A surface that mixes acidic and basic side chains with exposed backbone and small hydrophobic patches poses an awkward chemical problem: a binder must cover the greasy spots while replacing the water it strips from the polar ones. Such is this site on the GTP-dependent dephospho-CoA kinase of Pyrobaculum arsenaticum, approached here by an antibody Fv. Every structure and binding effect described is predicted by computation rather than measured.

Target sequence: MTCYKLSRRRDLFAFPYPLTVWRDPPRSVEVVRDFVESYDIRHIYTVGDVVTRNFLEYGLAPTSVAVDEKTRRGIKVEGLGLYKRVIRVNNPPGYITEEAWAAVEEAVEGGVLIKVDGEEDMLSLAFIKLAPPRSVVAYGHYLGALVAIPVDWYRDSILRLFNYLEQCQQKA

Starting Fv: VH: EVQLLESGGDLVQPGGSLRLSCAASGSTFSGYAMSWVRQAPGKGLEWVSAISGSGERTHYADSVKGRFTISRDNSQNTLYLQMNSLRVEDTAVYICAQDFSHFYGYFDYWGQGTLVTVSS VL: DIQMTQSPSSLSASVGDRVTITCRASQGIKSWLAWFQQKPGKAPKSLILAASHLEDKVPTQFSGSGSGTDFTLTISSLQPEDFATYYCQQYEDYPITFGGGTKVEIK

Predicted complex (target, then binder):
Amino acid sequence: MTCYKLSRRRDLFAFPYPLTVWRDPPRSVEVVRDFVESYDIRHIYTVGDVVTRNFLEYGLAPTSVAVDEKTRRGIKVEGLGLYKRVIRVNNPPGYITEEAWAAVEEAVEGGVLIKVDGEEDMLSLAFIKLAPPRSVVAYGHYLGALVAIPVDWYRDSILRLFNYLEQCQQKA
Amino acid sequence: EVQLLESGGDLVQPGGSLRLSCAASGSTFSGYAMSWVRQAPGKGLEWVSAISGSGERTHYADSVKGRFTISRDNSQNTLYLQMNSLRVEDTAVYICAQDFSHFYGYFDYWGQGTLVTVSS
Amino acid sequence: DIQMTQSPSSLSASVGDRVTITCRASQGIKSWLAWFQQKPGKAPKSLILAASHLEDKVPTQFSGSGSGTDFTLTISSLQPEDFATYYCQQYEDYPITFGGGTKVEIK
């Protein structure tokens, strides 16, 4: 997959796409759990430290996860040892780099922790593109909601956002 | 460290009933689907049943449908298998297995098993 | 249901030998296949997930390959502790199914 960077229509990337849960944890995680059980979801991918921590803490272990690699003392994501394969990537803010794409290709198979140097939030689009059927991709909305995308229903709609990205050159 | 400890295996007659338990520790139990897997003496592994983290969804092998019931008590971190109408071919070591996630299907933790013998 | 055909059912080998075990699925399962090791009287131990990804602390003589329907577990140089029974397992769909097992014995 080619490197992309955010270019225009940033408002569309901030739109609260379905399913958006405007509840605090653990209630937010409980809503997603009810959904995944009702619709026979097999794969759960989380992007972001807070989302990942909440899913692990409140009993909905993700298939694979992506978190930043920042040394922040306030981020305590217990349970990351569950993920036997750790992949480290560089991903500048607003980008999906070629190495981020490669990491997500492996992560959709399960058991992967992606540690991102930079920002991981754009990797949610990579997960939405690459996830197998019966998958949910979950990430945080900047206004505090939990967004959980069931790819069987919304992949094609969300992937239209790629029209507002520009291709970039891979940096060495 | 995740630990799974089965109990309740016994000698029973055909047509009898038995309830197995699996005590779990070292994880947030409600976060993971659970399975029972059995192994007849000298034979291979056979998946028996699975239950979701919440307990709301279940799966059964055809060989046990209608006779076995999987359940869980998340307040006690315990998985159960109620076995009714037992047959000689149900004789096996029954092993508790923890799914990596929500019905992912890969088991990263296994118990030691409890022996069920069905004979007249 | 997805049938898993594992071969051979048993084999004898010496320390240092290269061992190859195959597993065939009755329909495509992509890479959703695991390999387990079981020693007598012990619980199964996970070796490989996703056809080729070694579990943590699994020795490097173990490797897995394949996708779709045909899969292989290879032990490049058999060690004394590797004499055991090996199982493949698909997890593409329920019901979960296992191969029949391969018993690796000392010659």

Numbering runs sequentially along each chain. The starting Fv is the first running best.

## Mutant 1

What happens with heavy R57Q + light Y94Q?

The modelled interface deteriorates sharply, and both swaps are dropped. Heavy R57, in CDR-H2, lies against target E37 and hydrogen-bonds to its backbone, while light Y94, in CDR-L3, rests on target R42. The mutant cannot be placed reliably, so the glutamines' contacts are unknown and neither swap can be blamed alone.

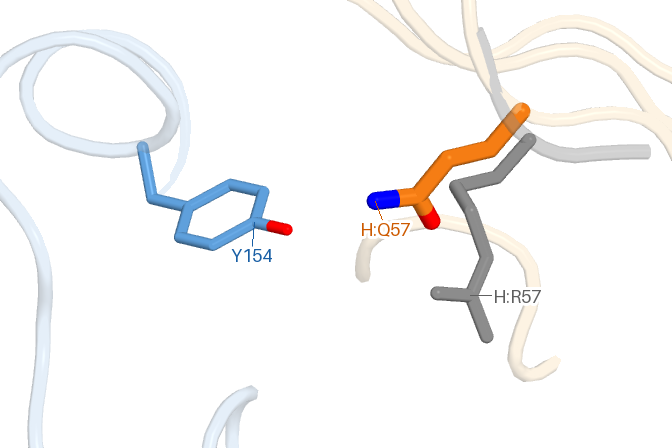
Heavy R57Q is shown near target Y154 with the old binder laid onto the new pose, the old side chain gray, the new one orange and the target blue. Here and below, any dashes link polar atoms that lie close in one sampled model; a bond that most other predictions lack is treated as absent in the text.

## Mutant 2

How does heavy S54Y + heavy F100W fare?

The modelled interface holds level, so the running best stays. In CDR-H2, Y54 gives up serine's side-chain hydrogen bond to target E37 but keeps the backbone one, lies against target R33 and E37, and bonds to the backbone of target G59. In CDR-H3, W100 covers target T63, L82, Y83 and G111, as phenylalanine does. Light D93 loses its salt bridge to target R42, and gains and losses may cancel.

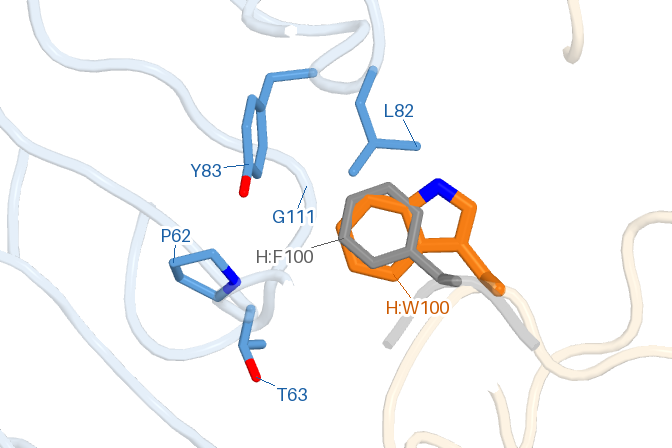
Heavy F100W is shown with target P62, T63, L82, Y83 and G111.

## Mutant 3

What follows from heavy R57N + light S31R?

The modelled interface improves greatly, making this the running best. Heavy N57 keeps the hydrogen bond to the backbone of target E37 and adds one to its side chain. In CDR-L1, where serine only grazes target E109, R31 lies against it and forms a salt bridge. Light H53 also gains a hydrogen bond to that glutamate. Better pairing of both acidic residues is a plausible cause, though the swaps' shares cannot be separated.

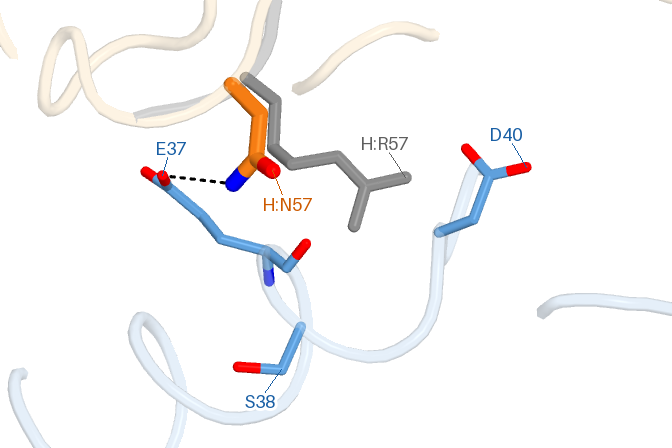
Heavy R57N is shown with target E37, S38 and D40.

## Mutant 4

What does heavy Y32M do?

It makes the modelled interface deteriorate severely, and it is discarded. This CDR-H1 tyrosine sits against target A61, whereas the methionine mutant yields no trustworthy pose. A rigid ring may provide support that a flexible chain cannot.

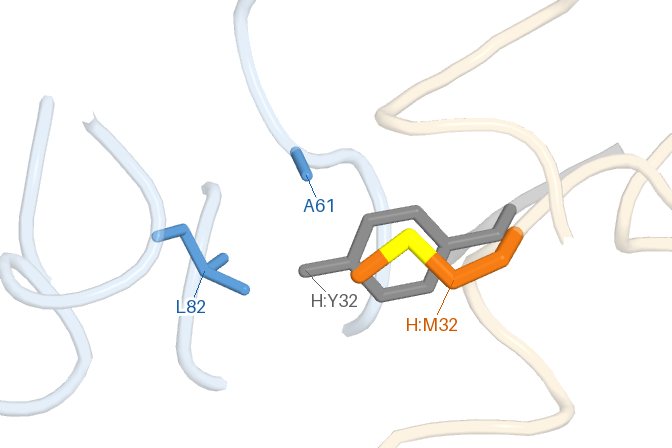
Heavy Y32M is shown with target A61 and L82.

## Mutant 5

How does light K30R compare with the running best?

The modelled interface probably deteriorates, so lysine stays. This CDR-L1 lysine has no lasting target contact, and arginine merely brushes target P132 and P133. Light W32 loses its packing against target H43, which may outweigh the relief of heavy E56 no longer sitting near the like charge of target E37.

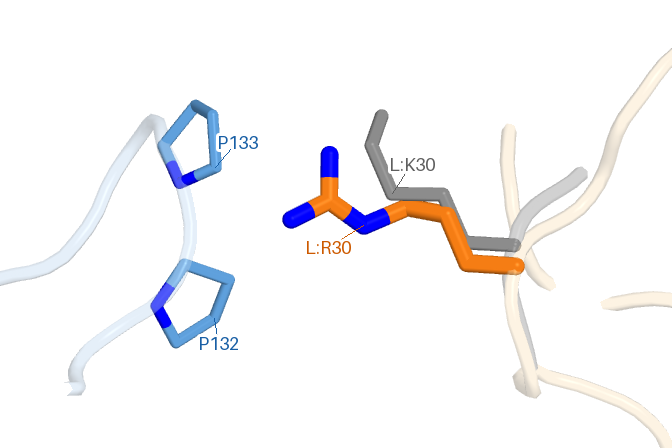
Light K30R is shown with target P132 and P133.

## Mutant 6

And what of light K30H?

The modelled interface is essentially unchanged, and the swap is not kept. Like lysine, histidine finds no steady partner. Light D93 loses its salt bridge to target R42 and approaches the like charge of target D40, but these shifts carry no evident cost.

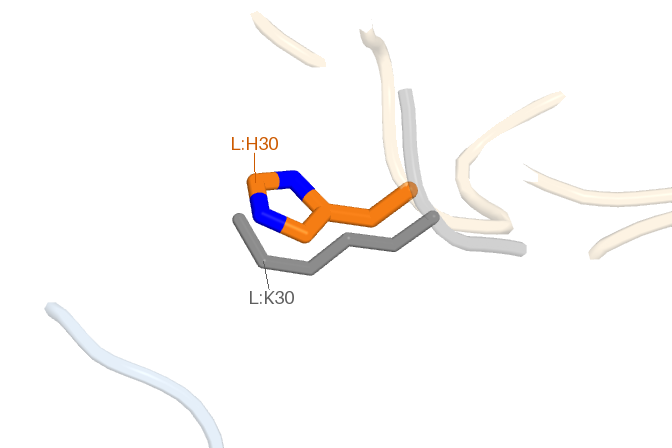
Light K30H is shown with no target residue close enough to draw.

## Mutant 7

What is the effect of heavy G31Y?

A large deterioration of the modelled interface rules it out. This CDR-H1 glycine makes a backbone-to-backbone hydrogen bond with target A61. With tyrosine, no dependable pose emerges, perhaps because the ring is too bulky where the two backbones come so close.

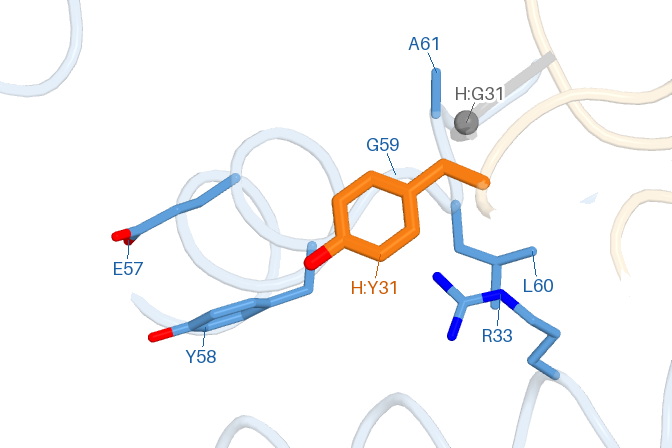
Heavy G31Y is shown with target R33 and E57 through A61.

## Mutant 8

How does heavy H59Y + light L49Y turn out?

The modelled interface improves, and both swaps join the running best. At the edge of CDR-H2, H59 has no steady contact, while Y59 just reaches target D40. In the light framework, L49 only skims target R85 and G110, but Y49 lies against G110 and hydrogen-bonds to its backbone. Glycine leaves its backbone accessible, which may suit tyrosine, although neither swap is tested alone. Meanwhile heavy F100 trades target Y83 for G110, and light Y91 loses a backbone hydrogen bond to target R42.

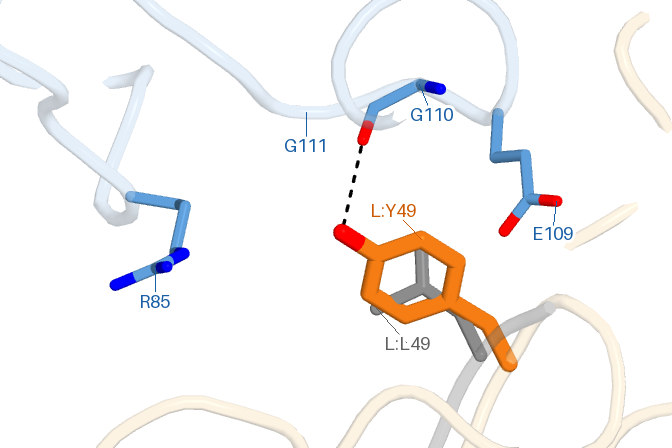
Light L49Y is shown with target R85, E109, G110 and G111.

## Mutant 9

What comes of heavy Q98R?

The modelled interface stays about the same, and glutamine remains. At the base of CDR-H3, Q98 has no regular target contact, and arginine only grazes target L82. Heavy Y59 gains a hydrogen bond to target D40 and heavy F100 shifts its packing, but heavy Y104 and light W32 lose contact with target H43 and E109 respectively, possibly balancing the gains.

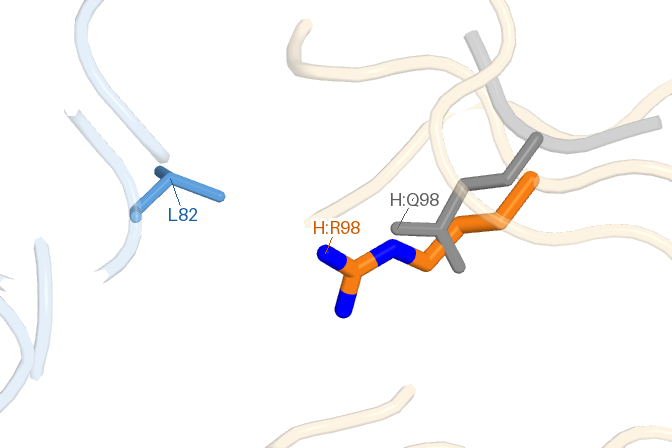
Heavy Q98R is shown with target L82.

## Mutant 10

And how does heavy Q98K fare?

Again the modelled interface holds steady, and the running best stands. Lysine skims target L82, which glutamine does not steadily reach. Heavy F100 moves from target G110 to Y83, and heavy Y32 loses its packing on target A61. Neither positive side chain at this position appears to find an acidic partner.

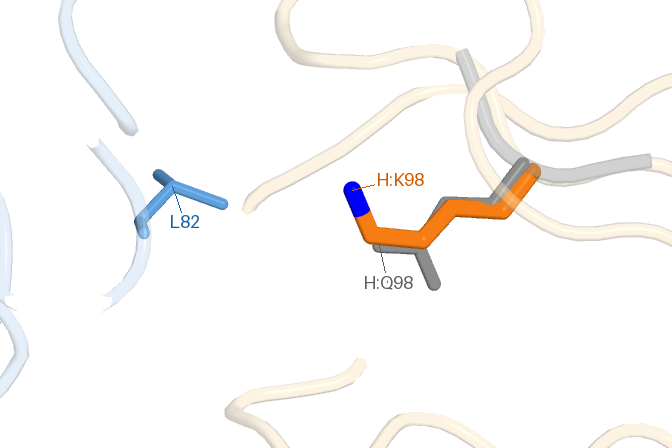
Heavy Q98K is shown with target L82.

## Mutant 11

What happens with light A50K?

The modelled interface deteriorates, so alanine is retained. In CDR-L2, A50 rests against target E109. Lysine keeps that contact, adds packing on target G110 and hydrogen-bonds to its backbone, yet forms no salt bridge. Among other shifts, heavy Y104 loses packing on target H43 and light R31 on target E109. The longer chain may disturb its neighbours, but the contacts do not clearly explain the result.

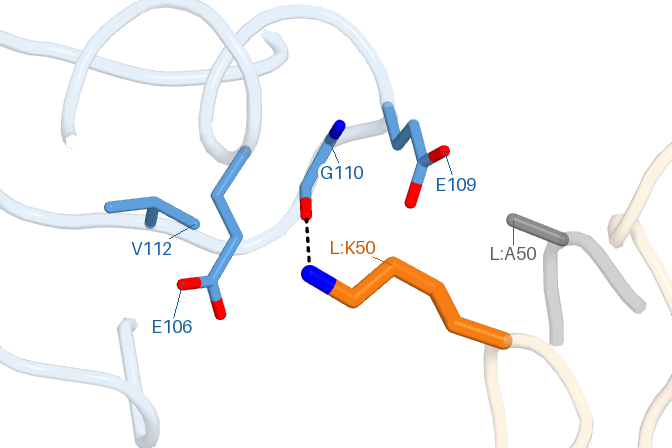
Light A50K is shown with target E106, E109, G110 and V112.

## Mutant 12

What does heavy G31S + heavy E56G do?

It leaves the modelled interface much as it is, and neither swap is carried forward. Heavy S31 keeps glycine's backbone bond to target A61, lies against target G59 and A61, and hydrogen-bonds to the backbones of target L56 and G59. In CDR-H2, position 56 hardly meets target E37 with either residue. Heavy N57 loses its bond to that glutamate's side chain, which may offset the additions.

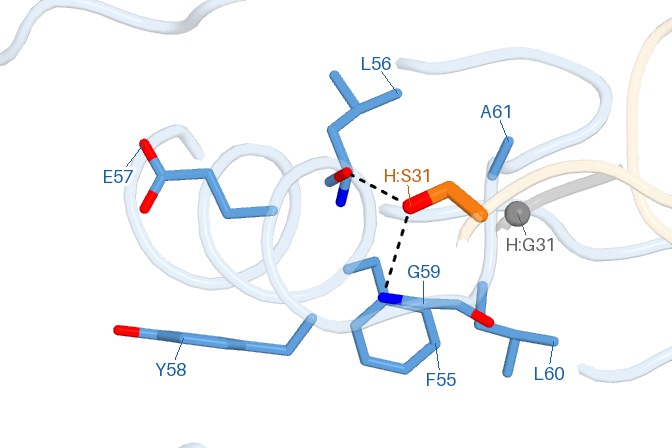
Heavy G31S is shown with target F55 through A61.

## Mutant 13

What follows from light D56Y?

The modelled interface probably deteriorates, and the swap is left behind. In CDR-L2, aspartate and tyrosine both lie against target K84. Contacts appear elsewhere, including a backbone hydrogen bond from light L54 to target R85, so the contacts do not account for the result. Removing a negative charge beside a lysine may be the cost.

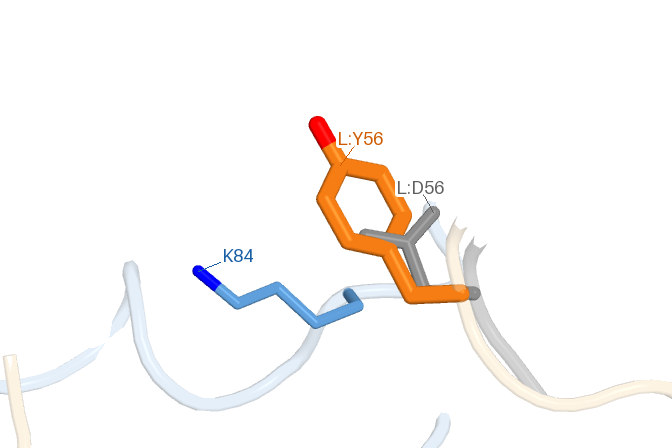
Light D56Y is shown with target K84.

## Mutant 14

How does heavy G31V + light R31V turn out?

The modelled interface improves, and this becomes the running best. Heavy V31 preserves the backbone bond to target A61 while nestling against target G59, L60 and A61. Light V31 still touches target E109 but gives up the salt bridge. Heavy H102 gains packing on target L60, and heavy Y59 a hydrogen bond to target D40, while heavy F100 and light Y49 lose packing on target G110. Compact hydrophobic contact with the target loop may explain the gain, though neither swap is isolated.

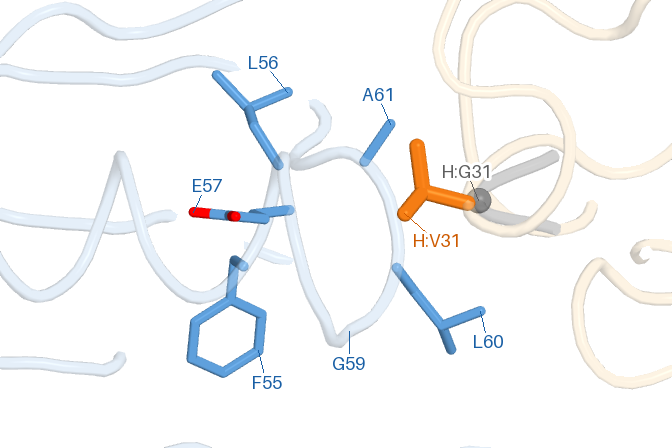
Heavy G31V is shown with target F55, L56, E57, G59, L60 and A61.

## What this target wants

Mutant 14 is the overall best, with a confidently modelled interface that improves greatly on the start. It differs from the starting Fv by heavy G31V + heavy R57N + heavy H59Y + light S31V + light L49Y.

Its sequence: VH: EVQLLESGGDLVQPGGSLRLSCAASGSTFSVYAMSWVRQAPGKGLEWVSAISGSGENTYYADSVKGRFTISRDNSQNTLYLQMNSLRVEDTAVYICAQDFSHFYGYFDYWGQGTLVTVSS VL: DIQMTQSPSSLSASVGDRVTITCRASQGIKVWLAWFQQKPGKAPKSLIYAASHLEDKVPTQFSGSGSGTDFTLTISSLQPEDFATYYCQQYEDYPITFGGGTKVEIK

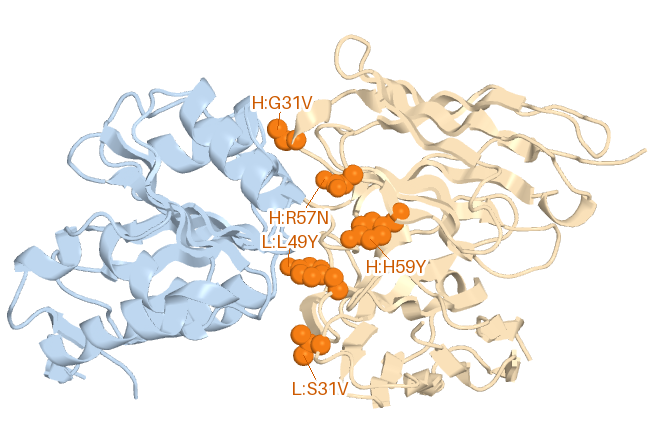
The whole final complex is shown with the target pale blue, the binder pale orange and side chains that differ from the start as orange spheres.

The predictions favor neutral hydrogen-bond donors facing target E37 and D40, supplied by heavy S52, S54, N57 and Y59. Target R42 is met by binder backbone, the acid of light D93 and the ring of light Y94. Heavy F100, H102 and Y104 and light W32 provide aromatic packing, while light Y49 bonds to the backbone of target G110. Beside target A61, the favored pairing is a compact valine at heavy 31 and tyrosine at heavy 32. A salt bridge from light 31 appears dispensable.

The predictions disfavor a bulky ring at heavy 31, methionine at heavy 32, lysine at light 50 and paired glutamines at heavy 57 and light 94, and probably also arginine at light 30 and tyrosine at light 56.